Changing a minibinder against a DsrE/DsrF/DsrH-like protein

The target is a bacterial DsrE/DsrF/DsrH-like protein.

Target sequence: MKKVALFVFNDDPMCFTHVLLNTLDMHERGYNVQVVLEGEATKLLPGLENEKTATYEMWRKVIDQKLVAGVCRACSKQMGTQASAQKQGLGLLDDMSGHPSFAGFRDQDYEILVF

Starting minibinder: GSSGFSMSREEFLRWDMQVMIAFMQYRLRREPGPDSEAYRRQLRRLARQLEEVDSLEAAEELYRRMRRLWRRVMA

Co-folded model of the target and the binder:
Amino acid sequence: MKKVALFVFNDDPMCFTHVLLNTLDMHERGYNVQVVLEGEATKLLPGLENEKTATYEMWRKVIDQKLVAGVCRACSKQMGTQASAQKQGLGLLDDMSGHPSFAGFRDQDYEILVF
Amino acid sequence: GSSGFSMSREEFLRWDMQVMIAFMQYRLRREPGPDSEAYRRQLRRLARQLEEVDSLEAAEELYRRMRRLWRRVMA
């Protein structure tokens, strides 16, 4: 089984569109896919609560299929979006001084892709 | 980006329309049906119109039309 972790750092909405599309495509092809929200990408979280959007619909499919490993605890706190992450049922990752580690995922045989 | 979510409403609608275009194109390619070609033509027309949107009012009108196609394609 191919295992891929998508670490998303930037807050560009178009980049996030590609994250959503690739996550669902890889999942449909039988990959083990996990999304990690990091850095400035954690700023996207409040806008992703807007239930009236297609973006919300696709984001909920990703969450509900358990394809989000979590959100960086330190970064979401710094950006003021930690409550939004928790409201959406997302876990907070902090195994490397408050941040998720690439090595932790690599140790579980995930290939790392950075956005 | 600056502090917080800073997109205007028009920018947000444009983003969501781009999401709709991407996922509809993906769905129509992977799960074709008897209406797929008609939907592809409608989608191409709407995508072209998105390039010409120059106001919030125009974006909102186009968004409503694109949401209707979305519901048919993604059903």
């Amino acid at each position: 089984m191919k295992k891929v972790a998508l670490f998303v750092f930037n807050d560009d909405p178009m980049c996030f569109t590609h994250v959503l599309l690739n996550t669902l495509d890889m999942h449909e092809r039988g990959y083990n896919v996990q999304v990690v929200l990091e850095g400035e990408a954690t700023k996207l979280l409040p806008g992703l609560e807007n239930e009236k959007t297609a973006t919300y619909e696709m984001w909920r499919k990703v969450i509900d299929q358990k394809l989000v490993a979590g959100v960086c605890r330190a970064c979401s706190k710094q950006m003021g979006t930690q409550a939004s992450a928790q409201k959406q049922g997302l876990g907070l990752l902090d195994d490397m001084s408050g941040h998720p580690s690439f090595a932790g995922f690599r140790d579980q045989d995930y290939e790392i892709l950075v956005f | 980006g600056s502090s917080g979510f800073s997109m205007s409403r028009e920018e947000f609608l444009r983003w969501d329309m781009q999401v709709m275009i991407a996922f509809m194109q993906y769905r129509l390619r992977r799960e074709p049906g008897p209406d797929s070609e008609a939907y592809r033509r409608q989608l191409r027309r709407l995508a072209r119109q998105l390039e010409e949107v120059d106001s919030l009012e125009a974006a909102e009108e186009l968004y409503r039309r694109m949401r209707r196609l979305w519901r048919r394609v993604m059903a």

All structures and binding outcomes here were predicted by computer, not measured.

The first mutant, W15->F + W70->F, was predicted to weaken binding greatly relative to the starting design, which remained the baseline. In the binder's first helix, W15 had hydrogen-bonded to target T17 and the backbone of P13, while W70 in its third helix had bonded to target E57. Phenylalanine kept some hydrophobic contact at both sites but lacks the ring NH needed for those bonds. Binder D16 also lost its bonds to target T55. Either change could have been responsible.

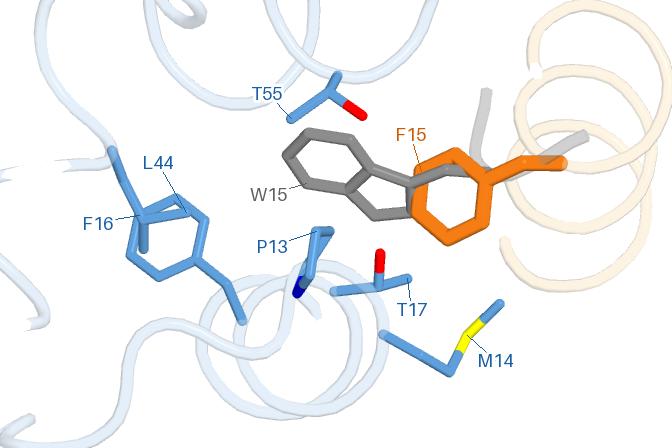
W15->F near target P13, M14 and T17, with the old side chain in gray, the new one in orange and target residues in blue. The close-ups each come from a single predicted structure, whose polar contacts are dashed; the description keeps to bonds found in a majority of the models.

Y26->W + R71->H left predicted affinity about the same and was not kept. Tyrosine in the first helix had hydrogen-bonded to target D25 and E28. Tryptophan held only the D25 bond but spread its larger ring over L21, L24 and E28, plausibly an even trade. Binder position 71 made no lasting contact in either form.

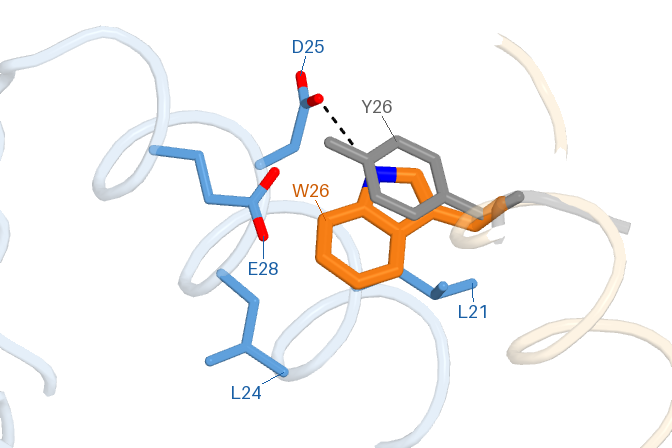
Y26->W beside target L21, L24, D25 and E28.

With Y26->W + R67->L, predicted affinity fell sharply, so the baseline stood. W26 sat as it had in the previous mutant, which pointed suspicion at position 67 in the third helix. Arginine there had formed a salt bridge with target E57, and leucine found no steady contact to replace it.

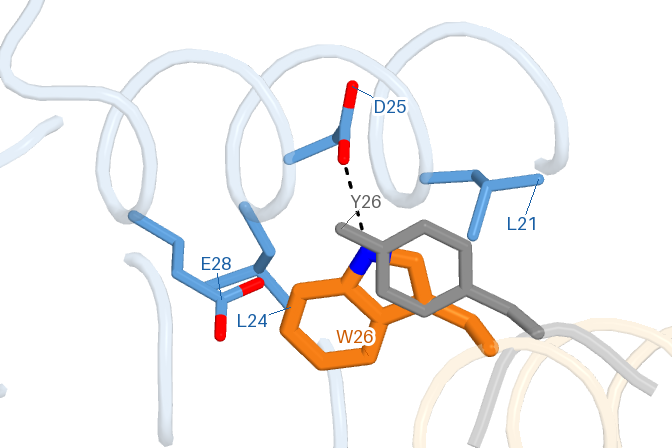
Y26->W among target L21, L24, D25 and E28.

D16->H + V19->Y was predicted to weaken binding severely, and the binder could no longer be placed with confidence. In the baseline's first helix, D16 lay against target T53 and A54 and hydrogen-bonded to the A54 and T55 backbone and the T55 side chain. A compact carboxylate suits such a cluster of donors. Histidine may have fitted it poorly, or tyrosine may have crowded the space V19 filled between target T17 and T55.

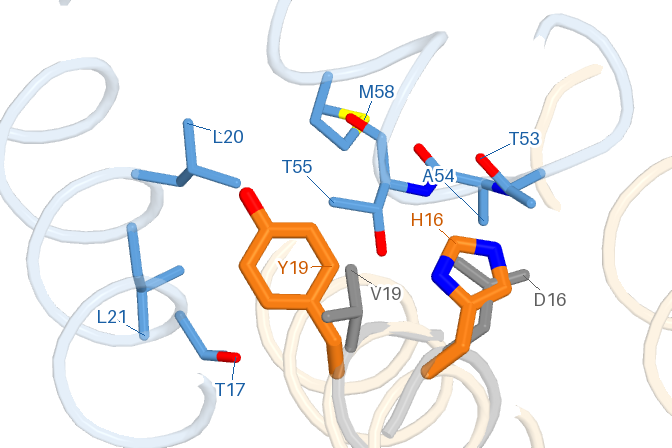
D16->H + V19->Y overlaid on the baseline pose near target T17, T53, A54 and T55.

Predicted affinity also dropped steeply for D16->V + Y63->A, which gave no reliable model of the complex. Valine's side chain cannot accept the hydrogen bonds D16 received, and alanine cannot make the one from Y63, in the third helix, to the backbone of target K52. Both losses fell on the same stretch of the target.

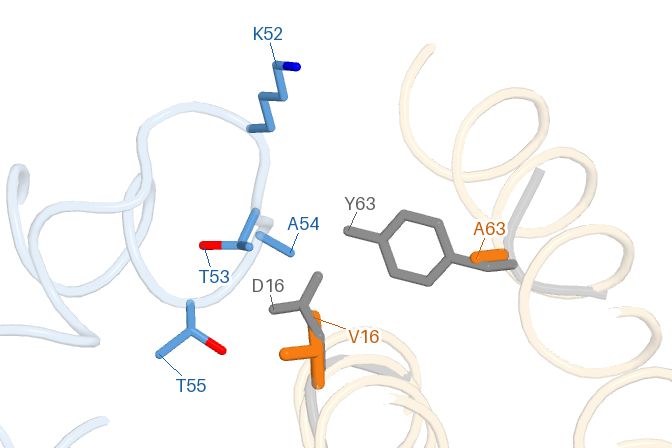
D16->V + Y63->A overlaid on the baseline pose beside target K52, T53, A54 and T55.

F12->L + Y63->L brought a large decrease in predicted affinity and left the binder's position uncertain. F12, in the first helix, had rested on target loop residues N50 and T53, which a smaller leucine might cover less well. The bond from binder Y63 to target K52 was removed too, so the cause stayed ambiguous.

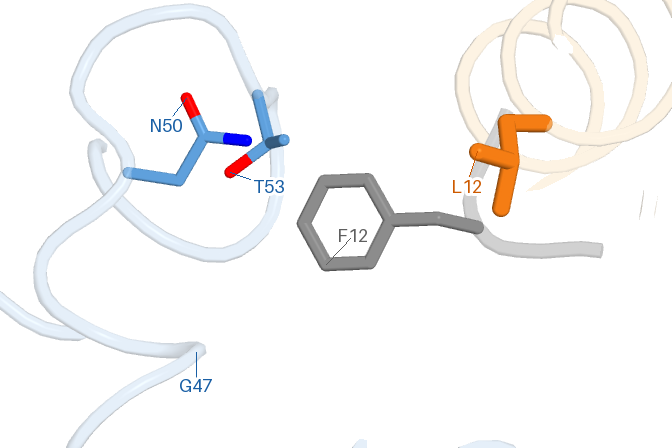
F12->L near target G47, N50 and T53.

G4->P + W15->F + R71->H was predicted to strengthen binding and became the new baseline. Glycine in the binder's N-terminal loop had only grazed target K43, whereas proline nestled against D11, P13, K43 and L44. Its ring adds nonpolar surface and stiffens the backbone, making it a plausible contributor, though it was not tested alone. F15 lay on target P13 and M14, H71 had no stable partner, and binder M74 gained contact with target M58. Since F15 was tolerated here, W70->F became the likelier problem in the first mutant.

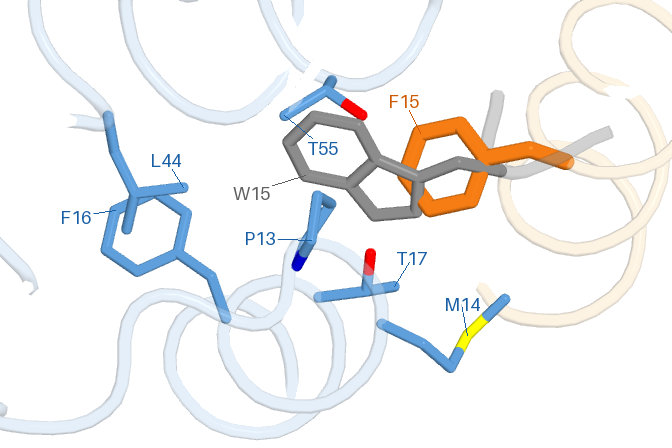
W15->F alongside target P13, M14, F16 and T17.

Predicted affinity increased with A22->L + Y26->W, and both changes were carried forward. Alanine in the first helix had scarcely reached target L21, but leucine extended to both H18 and L21. One turn along, W26 covered target L21 and L24 and kept the hydrogen bond to D25, while binder R29 gained a salt bridge to D25. Together the new side chains probably buried more of this hydrophobic helix face.

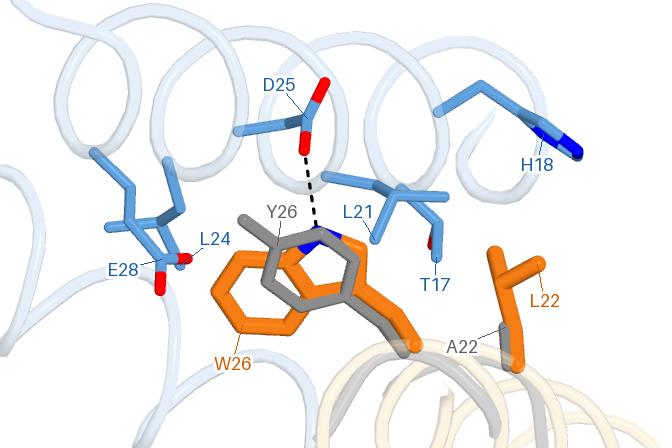
A22->L + Y26->W facing target H18, L21, L24 and D25.

S36->A + R67->F was predicted to strengthen binding, and it replaced the baseline. Position 36, in the binder's second helix, had no regular target contact before or after, although alanine generally favors helices. F67 gave up the salt bridge with target E57 and leaned on T53, while binder D16 recovered its hydrogen bonds to target T55. The salt bridge thus looked dispensable, perhaps provided that something else made contact, as phenylalanine did and leucine had not.

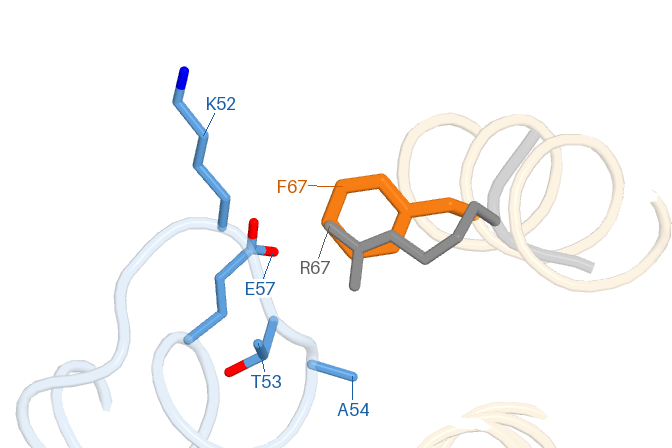
R67->F near target K52, T53, A54 and E57.

For D16->T + L22->Y, predicted affinity decreased drastically, with no dependable placement of the binder. Threonine is polar but uncharged and branches close to the backbone, so it probably could not reproduce aspartate's bonds to target A54 and T55. Tyrosine may also have been too bulky where L22 met target H18 and L21.

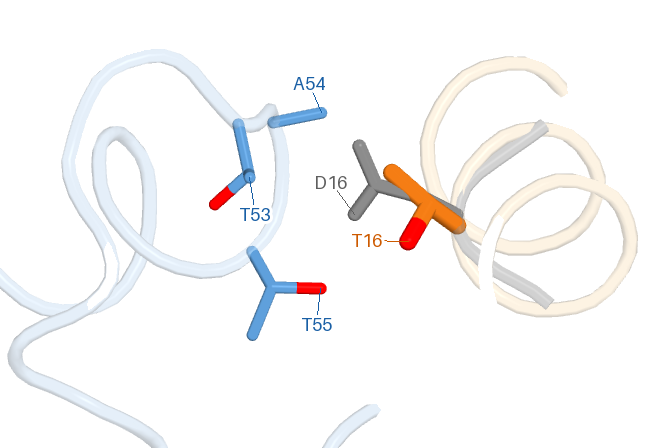
D16->T overlaid on the baseline pose beside target T53, A54 and T55.

M20->A + R27->K made little difference to predicted affinity, and the baseline was retained. These first-helix changes reduced the contact with target A54 to a light touch and removed a salt bridge to target E28. The binder's N-terminal loop also shifted, with P4 moving toward target N50. Neither original contact seemed essential.

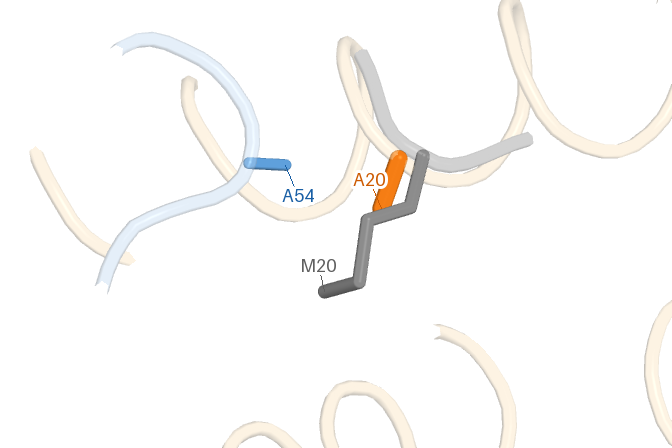
M20->A next to target A54.

Q18->F + F23->M + H71->D was predicted to weaken binding heavily and yielded no trustworthy binding geometry. Binder F23 had filled a hydrophobic patch of target L20, L21, L24 and M58, which flexible methionine may fill less well than a flat ring. H71 hydrogen-bonded to target E57 in this baseline, so aspartate would have set one negative charge near another. Q18 had only brushed target M14. The three effects could not be separated.

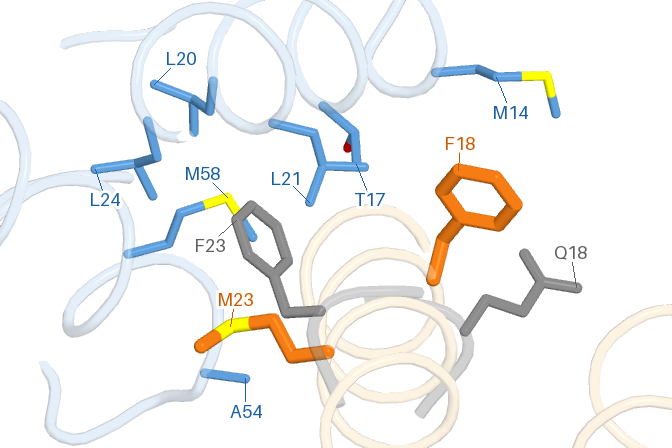
Q18->F + F23->M near target M14, L20, L21, L24 and M58.

Predicted affinity was essentially unchanged by P4->T + L22->H + R29->A, which was not adopted. T4 and H22 touched the target only lightly, and A29 lost the salt bridge to target D25. Binder F5 and M7 picked up contacts with target T55 and P13, respectively, which may have compensated. The contacts do not fully explain the result, but it cautions against crediting the earlier gains to P4 or L22 alone.

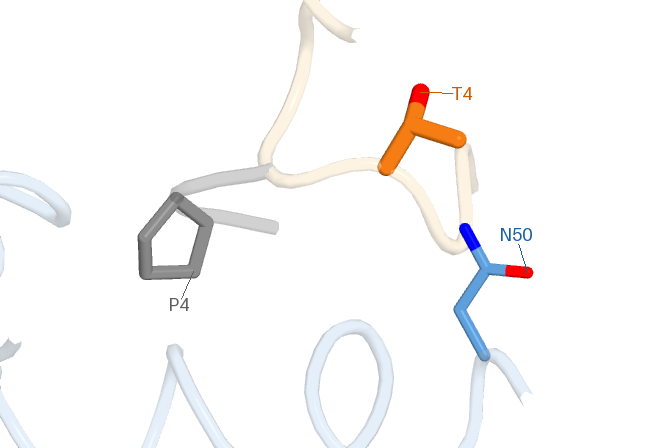
P4->T near target N50, with the old binder superimposed on the new pose.

Q18->N + L22->V likewise had no appreciable effect on predicted binding, leaving the baseline in place. Both side chains were shortened: N18 lost the faint contact with target M14, and V22 only skimmed target L21. Binder P4 slid toward target G47 and N50. Positions 18 and 22 appeared able to accept smaller residues.

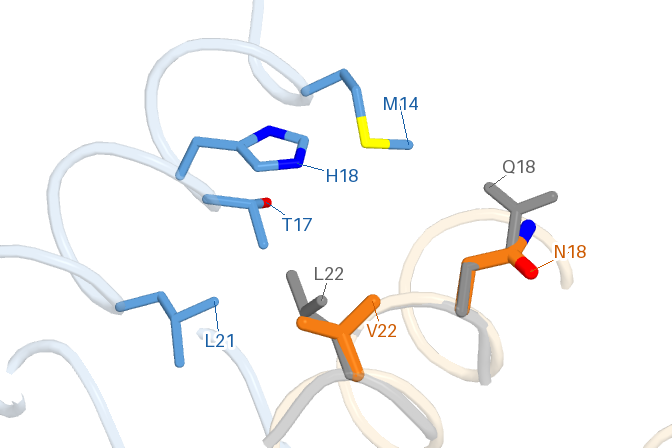
Q18->N + L22->V near target M14, H18 and L21.

A major loss of predicted affinity followed D16->M + F67->N, and the complex could not be modelled confidently. Methionine offered no carboxylate for target A54 and T55, and asparagine removed the ring that had rested on target T53. Once more, two changes had disturbed the same small region.

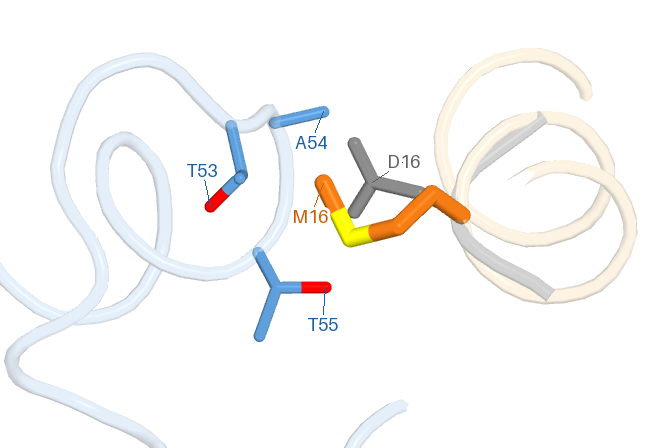
D16->M overlaid on the baseline pose beside target T53, A54 and T55.

P4->F + D16->N was predicted to weaken binding, though less drastically, and was not kept. F4 lay against target P13, L44, G47 and L48, while binder F5 lost its hold on P13, L44 and G47, suggesting that one ring displaced the other. N16 still touched target T53 but made none of aspartate's hydrogen bonds. Asparagine has nearly the same shape, so the charge or the second acceptor oxygen may matter.

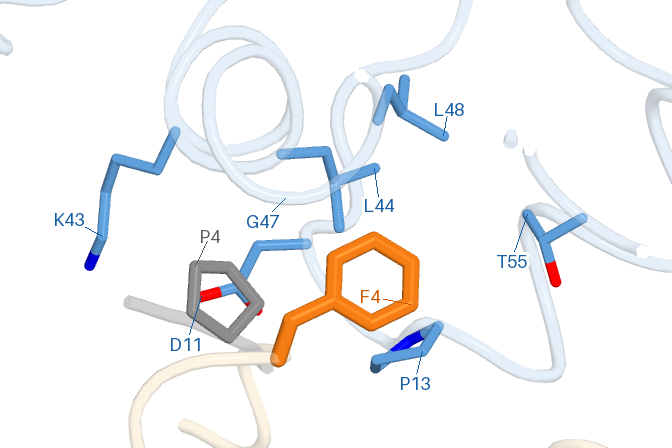
P4->F near target P13, L44, G47 and L48.

D16->E + V19->T + F23->Y sharply decreased predicted affinity and left the binding mode unresolved. Glutamate kept the charge but added a carbon, possibly overshooting the donors on target A54 and T55. The other changes introduced hydroxyl groups where V19 had met target T17 and A54 and where F23 had met the leucine-rich patch. Burying those groups without partners could also have been costly.

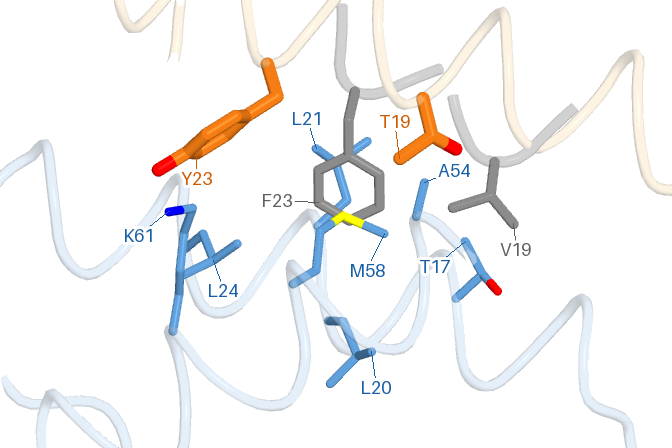
V19->T + F23->Y near target T17, L20, L21, L24, A54 and M58.

The best design overall came from the ninth mutant and was predicted to bind far more strongly than the start, with a confidently modelled interface. It carried G4->P + W15->F + A22->L + Y26->W + S36->A + R67->F + R71->H.

Final minibinder: GSSPFSMSREEFLRFDMQVMILFMQWRLRREPGPDAEAYRRQLRRLARQLEEVDSLEAAEELYRRMFRLWHRVMA

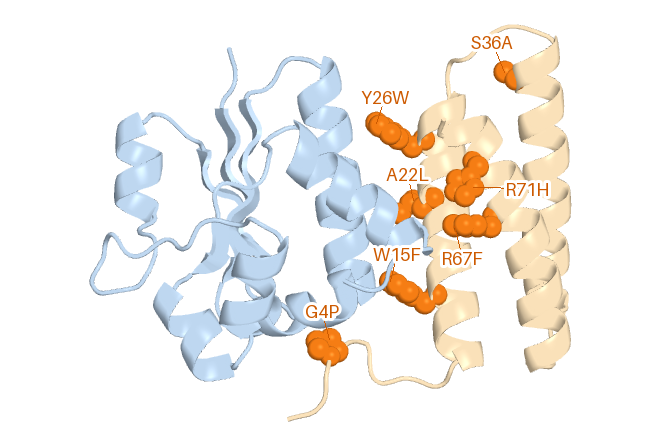
The final complex, with the target in pale blue, the binder in pale orange and side chains that differ from the start as orange spheres.

Against this target, the predictions favor aspartate at binder position 16, hydrogen-bonded to target A54 and T55. Every mutant that replaced it lost predicted affinity, even with asparagine or glutamate, although each carried other changes too. Around it they favor nonpolar side chains: F23 on target L20, L21, L24 and M58, a compact V19 by T17 and A54, and F12 and F67 on T53. Tryptophan suits positions 26 and 70, where it can cover hydrophobic surface while bonding to target D25 and E57, respectively.

The edges appear more forgiving. P4, F5 and F15 cover the area around target P13, and L22 meets target H18 and L21, but some substitutions at binder positions 4, 18, 20, 22, 27 and 29 had little predicted effect. The changes to avoid, on this evidence, are replacing D16, stripping aromatic rings from beside target K52 and T53, adding bulk or hydroxyl groups at positions 19 and 23, and placing an acid next to target E57.